# Designing a minibinder for a dioxygenase ferredoxin component

The target is the 3-phenylpropionate/trans-cinnamate dioxygenase ferredoxin component from Chloroflexota.

Target sequence: MDEFVAVAQSNEIEEGVVKVVRVGEGPIGLTKIDGEYFAFADVCTHDDGPVAEGELDDYIIECPRHGAKFDIRTGKVKQLPAVVPIPVYDVKVEGDTVLVSKKPTALM

Starting binder: SPYAYGLYLAIPVKFKDKALSYIRDVQDNGFAVKFSIDEENVWVGVYVNSLRDLEIALDLLRKNFSKDEIREIVILIERLPQ

Computed backbone of the complex, before any changes:
Amino acid sequence: MDEFVAVAQSNEIEEGVVKVVRVGEGPIGLTKIDGEYFAFADVCTHDDGPVAEGELDDYIIECPRHGAKFDIRTGKVKQLPAVVPIPVYDVKVEGDTVLVSKKPTALM
Amino acid sequence: SPYAYGLYLAIPVKFKDKALSYIRDVQDNGFAVKFSIDEENVWVGVYVNSLRDLEIALDLLRKNFSKDEIREIVILIERLPQ
């Protein structure tokens, strides 16, 4: 079972707004859509630059550097120039605390 | 060159072994390559910094595949920032 790390209080996470948190050494984008939480690596697989500061439209994050798009639910690539999915992470809420898994859930 | 070139391929997963051979050939030429495999395709990105290297990557593609074995070929050209 993957270990979870507390990263935020639930009232710190706004609908459709990505907050960057740290789980271990890596930056993670964390957001809420329709009351459900999503966590993804803040690293675009095209050029290893940050992606979480890009535009989030529905479930699709667009990297601000070259326009690669990823689905934050699965990590799947939705637009070139990326061809590798971004890692995504499990999120759970215990009381008012949002926790993110240390290990990613999808790499394909 | 002030330009970077991306060669992007969608190769049906039934030709996975050919795709992996192509990826190895590209790596053996020293070109950067990223790829992923899903239920439909092997998705390949080959990254080069000259038209000569792009021509080499395309020549390797013709060595490994007939034209009916590749679903999509896209070439993107990027002007590099100073």

All structures and binding effects here are computed, not measured, and may be mistaken.

## The binder's strands

Does Lys34→Met make the binder stickier to the target? No, it is predicted to be far less sticky. The binder's Lys34, on strand 2, hydrogen-bonds to the backbone of target Thr45 and His46. Methionine has similar reach but cannot donate such bonds, which may be why no reliable pose emerges.

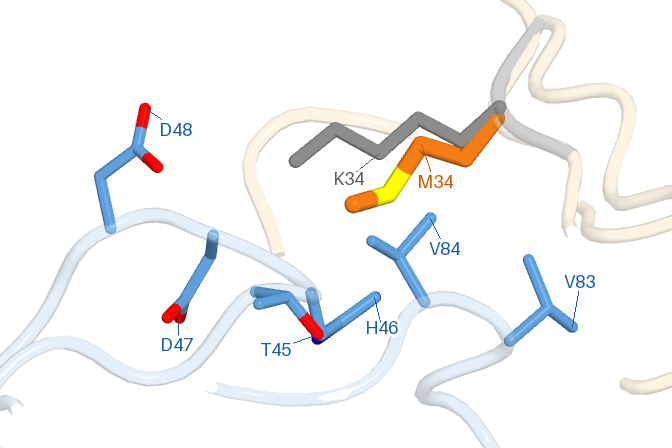
Lys34→Met is overlaid on the earlier pose near target Thr45 and His46, with the old side chain gray, the new one orange and target residues blue. Here and below, any dashes link polar atoms that lie close in one sampled model; the discussion ignores those that don't recur across predictions.

Does Tyr8→Phe + Lys34→Phe + Glu78→Ala make a better or a worse binder? A much worse one, the prediction says, with no dependable pose. Tyr8 on strand 1, which lies against target Leu80, Pro81 and Val83, loses its hydroxyl, and Glu78 on strand 4 can no longer bond to target His66. Position 34 again lacks a hydrogen-bond donor, which may be damage enough.

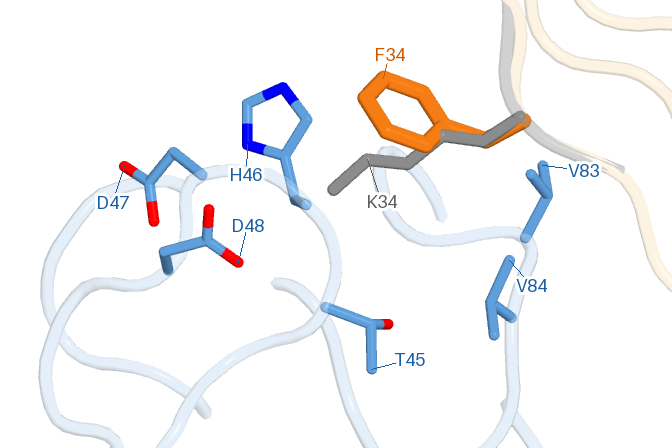
Lys34→Phe is overlaid on the earlier pose near target Thr45 and His46.

Does Gly45→Trp improve affinity? No, predicted affinity is about equal. On strand 3, tryptophan rests against target Val83, which glycine only grazes. The pose shifts, however: Tyr8 trades Val83 for target His46, and Lys34 gives up its backbone bonds to pack on Val83. Gains and losses may cancel, and the starting binder remains the parent sequence on which the next design is built.

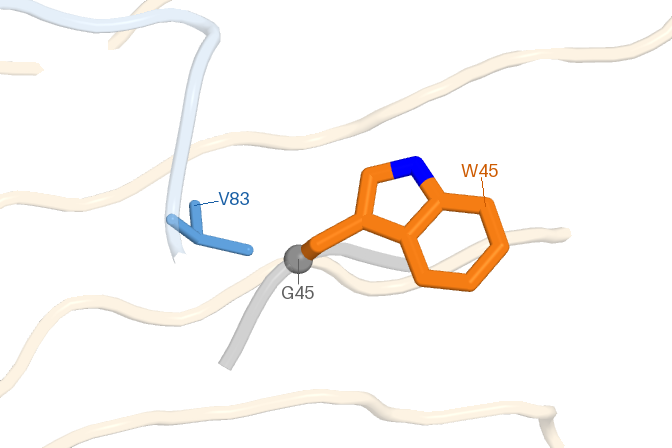
Gly45→Trp is shown beside target Val83.

Does Glu78→Leu weaken or strengthen the binder's grip? It strengthens the predicted grip, and this design becomes the parent sequence. Leucine forfeits the bond to target His66 and only brushes target His46, so the benefit probably lies elsewhere. Tyr8 leaves target Val83 to pack against and hydrogen-bond with His46, and Ser36 on strand 2 pairs backbone to backbone with Val83. Lys34 loses its bond to His46.

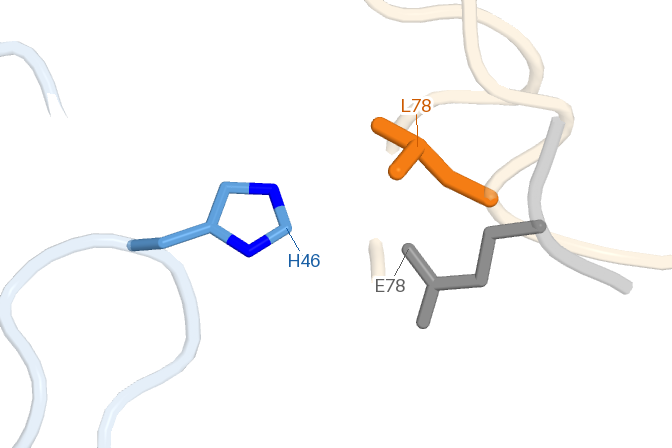
Glu78→Leu is shown near target His46, with the old binder overlaid on the new pose.

## Around target Thr45 and Leu80

What is the verdict on Lys34→Arg + Val44→Ala + Val74→Thr? Strongly detrimental, as modelled. Arginine bonds to the backbone of target Thr45 and His46 and forms a salt bridge with target Asp48. Position 44 on strand 3 still just skims target Val83, and Thr74 on strand 4 still meets target Leu80. Yet the pose moves, costing Tyr8 its hold on His46 and Ser36 its backbone pairing.

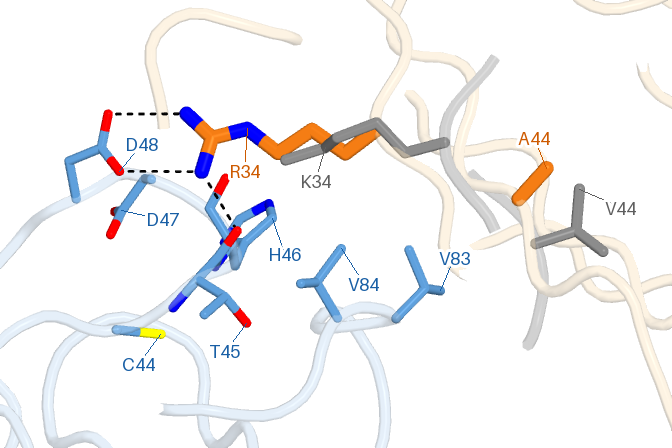
Lys34→Arg + Val44→Ala is shown with target Thr45, His46, Asp48 and Val83.

Is the binder stickier with Leu9→Tyr + Lys34→Arg + Val74→Thr? No, it is expected to be much less sticky. Position 9 on strand 1 loses its faint contact with target Leu80, while Arg34 again reaches target Asp48. The pose shifts with the same losses at Tyr8 and Ser36, casting suspicion on the replacements these two designs share.

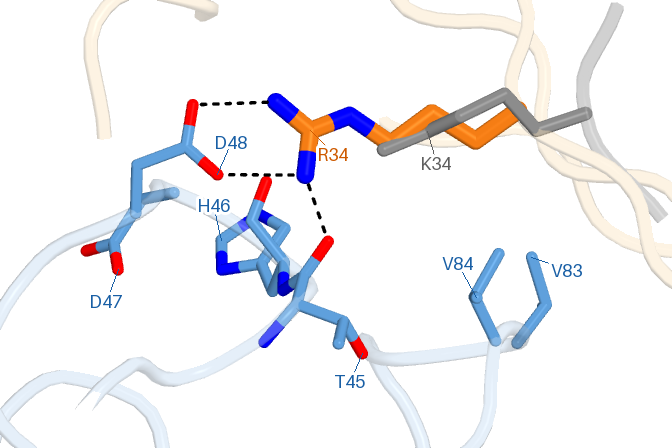
Lys34→Arg is shown with target Thr45, His46 and Asp48.

Is Ala10→Arg + Phe35→Tyr + Val74→Ala a better or a worse binder? A far worse one, by prediction. Ala10 on strand 1 and Val74 both lie against target Leu80, and neither replacement keeps that contact. Position 35 stays marginal beside target Val83 and Val84, while Lys34's bond to target Thr45 and Ser36's backbone pairing disappear. Stripping nonpolar cover from Leu80 is a plausible cause.

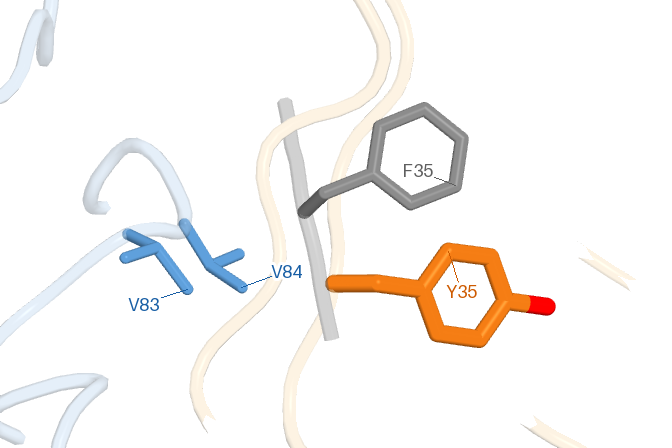
Phe35→Tyr is shown beside target Val83 and Val84.

Does Val74→Thr alone give better affinity than the parent sequence has? No, computed affinity is far poorer. Threonine has nearly valine's shape and still touches target Leu80, but swaps a methyl for a hydroxyl, which probably suits that greasy neighbour badly. The pose shifts, with the familiar losses at Tyr8 and Ser36. This replacement could therefore account for both earlier results with Thr74, leaving Arg34 unjudged.

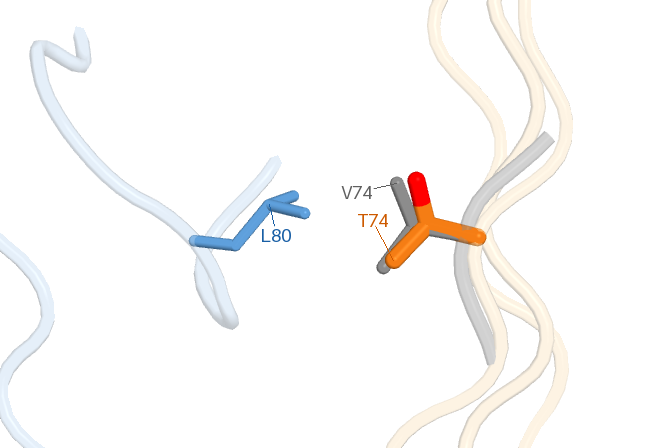
Val74→Thr is shown against target Leu80, with the old binder overlaid on the new pose.

## The binder's loop and helices

Does Ala10→Val + Glu39→Pro + Glu40→Gly loosen or tighten the grip? It greatly loosens the predicted grip, and the binder finds no convincing pose. In the parent sequence, the loop residue Glu39 forms a salt bridge with target Lys76, and Glu40 grazes target Lys78. Removing both charges, altering the loop's flexibility or crowding target Leu80 with Val10 could each contribute.

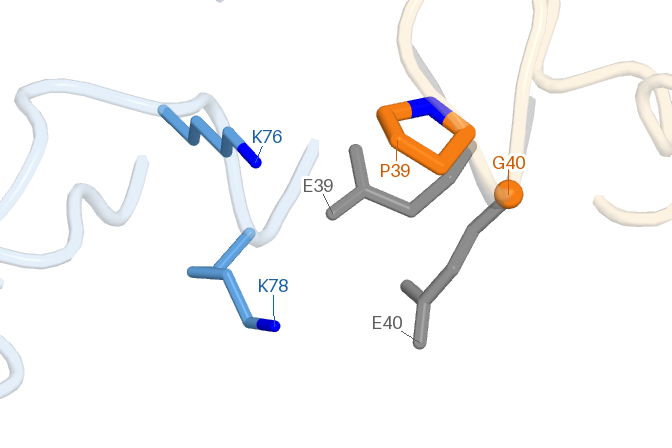
Glu39→Pro + Glu40→Gly is overlaid on the earlier pose near target Lys76 and Lys78.

How does Val44→Ala + Ile56→Lys + Leu78→Glu fare? The prediction is beneficial, and this design becomes the parent sequence. Glu78 regains its hydrogen bond to target His66, position 44 still only skims target Val83, and position 56 on helix 2 has no lasting target contact either way. Since leucine earlier beat glutamate at 78, the contacts do not readily explain the gain.

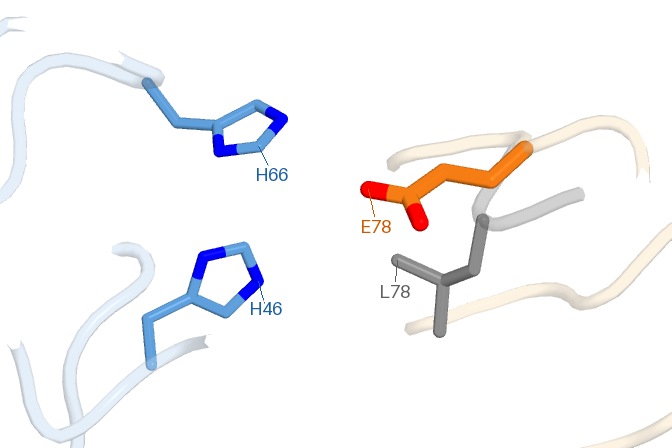
Leu78→Glu is shown with target His46 and His66.

Does Lys34→Arg + Arg71→Lys + Glu72→Asn make the binder stickier? Yes, it is modelled as stickier, and all three replacements pass into the parent sequence. Arginine keeps the bond to target Thr45's backbone and adds packing against target Val84. On helix 3, position 71 stays clear of the target, while Asn72 gives up glutamate's contacts with target Gln79 and Leu80. Binder Leu76 leaves target His66, and Glu78 switches its bond from His66 to target His46. Arg34 is a plausible contributor, but its effect is not isolated.

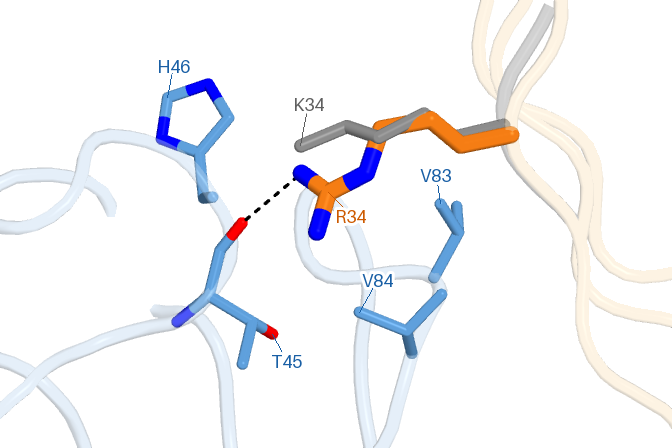
Lys34→Arg is shown with target Thr45 and Val84.

## Beside target Val83 and the histidines

Does Ala44→Val make a better or a worse binder? Neither: predicted binding stays comparable, and the parent sequence keeps alanine. Both side chains make only glancing contact with target Val83. This suggests that Val44→Ala contributed little to the earlier gain.

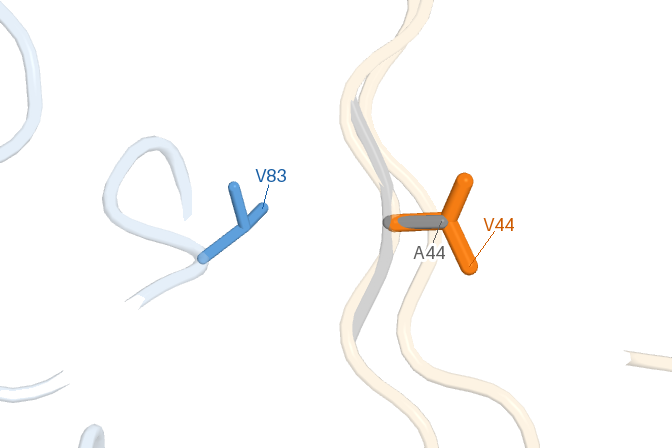
Ala44→Val is shown beside target Val83.

Does Glu78→Tyr raise affinity? No, the expected affinity is poorer. The ring settles against target His66 and Pro81, but the hydrogen bond to target His46 is gone. In this parent sequence, that bond seems worth more than the added packing.

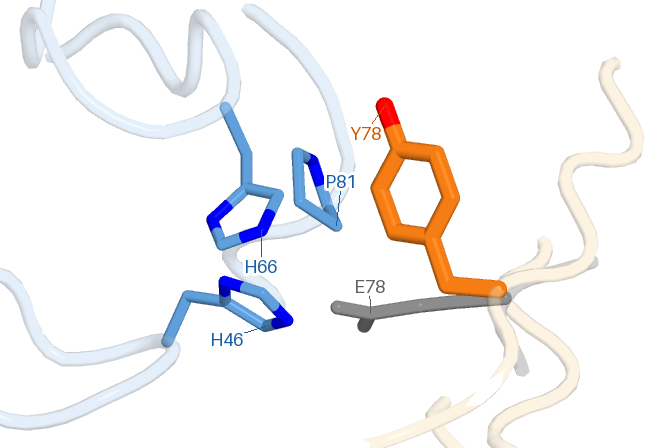
Glu78→Tyr is shown with target His46, His66 and Pro81.

## Along target Lys76 to Leu80

What does Glu39→Arg + Val74→Ala + Glu78→Asn do to the grip? It weakens it sharply in the prediction. Arg39 loses the salt bridge to target Lys76, whose charge it now shares. Ala74 hardly reaches target Leu80, and the shorter Asn78 brushes target His46 and Pro81 without a hydrogen bond. The blame cannot be divided among them.

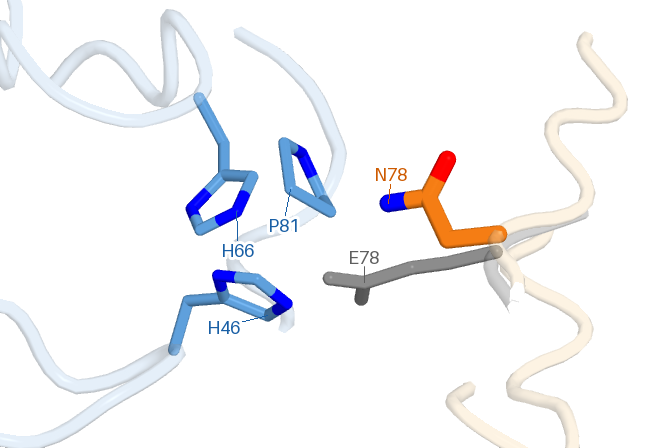
Glu78→Asn is shown with target His46, His66 and Pro81.

What is the verdict on Phe35→Leu + Glu40→Asn + Glu78→Leu? Detrimental, as computed. Position 35 stays peripheral, but neutral Asn40 drops the salt bridge that Glu40 now makes with target Lys78. Leu78 exchanges the bond to target His46 for packing on target His66 and Pro81, and Ser36 loses its backbone pairing. Leucine helped at 78 earlier, so either its value depends on context or the other replacements outweigh it.

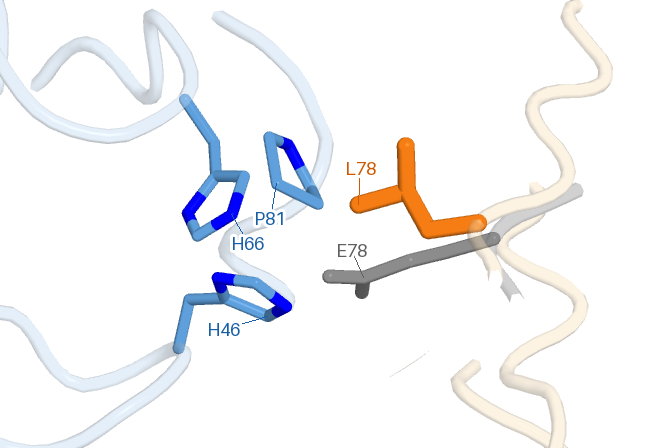
Glu78→Leu is shown with target His46, His66 and Pro81.

Is the binder stickier with Asp38→Lys? No, it is predicted to be much less sticky. Asp38 on strand 2 only grazes target Lys76 and Val77, whereas lysine lies against target Lys76 and Pro85. The extra contact brings a positive charge next to another, so repulsion is a likely explanation. Even a lightly touching residue can matter through its charge.

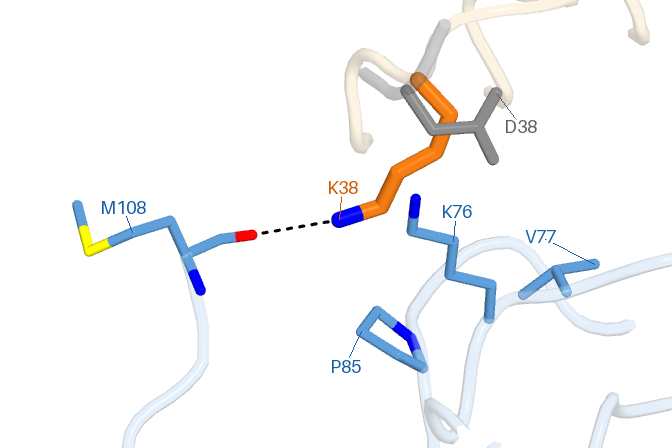
Asp38→Lys is shown with target Lys76, Val77 and Pro85.

Does Glu39→Tyr + Trp43→Glu + Leu76→Met give a better or a worse binder? A far worse one is predicted, with no trustworthy pose. Trp43 on strand 3 spreads across target Val77, Lys78, Gln79, Leu80 and Val83, a surface that a small, charged glutamate is unlikely to cover. The design also removes Glu39's salt bridging charge and alters Leu76, which sits on target Leu80 and Pro81, so Trp43 is only one suspect.

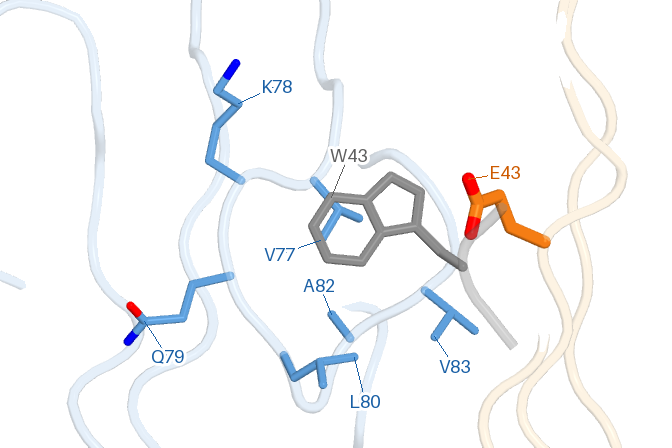
Trp43→Glu is overlaid on the earlier pose near target Val77, Lys78, Gln79, Leu80 and Val83.

Does Tyr8→Trp + Asp38→Ile + Trp43→Ser give better affinity than the parent sequence has? No, modelled affinity is far poorer, and again no pose is credible. Trp8 lacks the hydroxyl suited to bonding with target His46, Ile38 removes the negative charge near target Lys76, and Ser43 leaves little of tryptophan's broad surface. Any of these could be responsible.

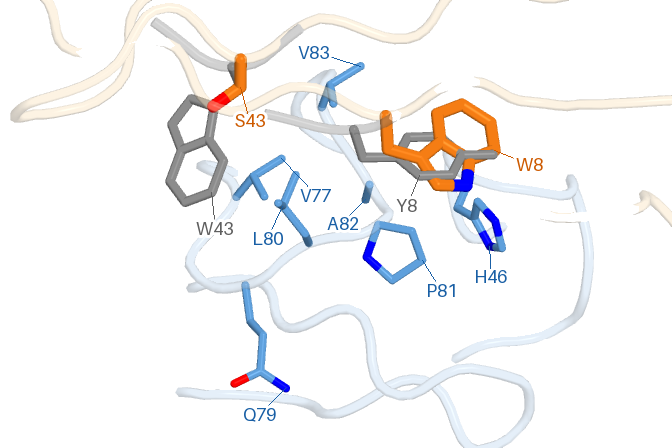
Tyr8→Trp + Trp43→Ser is overlaid on the earlier pose near target His46, Val77, Leu80, Pro81 and Val83.

## What the target wants from a binder

The best design differs from the start by Lys34→Arg + Val44→Ala + Ile56→Lys + Arg71→Lys + Glu72→Asn. It is predicted to bind far better, with a confidently modelled interface.

Final binder: SPYAYGLYLAIPVKFKDKALSYIRDVQDNGFAVRFSIDEENVWAGVYVNSLRDLEKALDLLRKNFSKDEIKNIVILIERLPQ

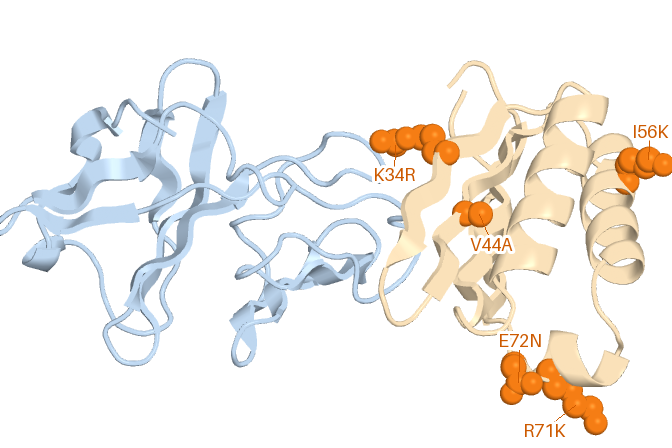
The whole final complex shows the target in pale blue, the binder in pale orange and the side chains that differ from the start as orange spheres.

The predictions favor nonpolar cover over target Leu80, Pro81 and Val83, supplied by binder Tyr8, Ala10, Trp43, Val74 and Leu76. The evidence is clearest for Val74, where even threonine is costly. The others are altered only alongside further replacements.

Around that patch, they favor well-placed hydrogen bonds: lysine or arginine at binder position 34 for the backbone of target Thr45, Tyr8 for target His46, and Ser36 paired with the backbone of target Val83. Glutamate at 78 suits the final design by bonding to His46, although leucine does better in the starting sequence. Facing target Lys76 and Lys78, the favored residues are acidic: binder Asp38, Glu39 and Glu40. Position 44 accepts alanine or valine.

The predictions argue against a nonpolar side chain at 34, a polar or smaller one at 74, positive charge near target Lys76 and, less certainly, shrinking Trp43. They also give little reason to add bulk at the expense of an existing hydrogen bond in the final design.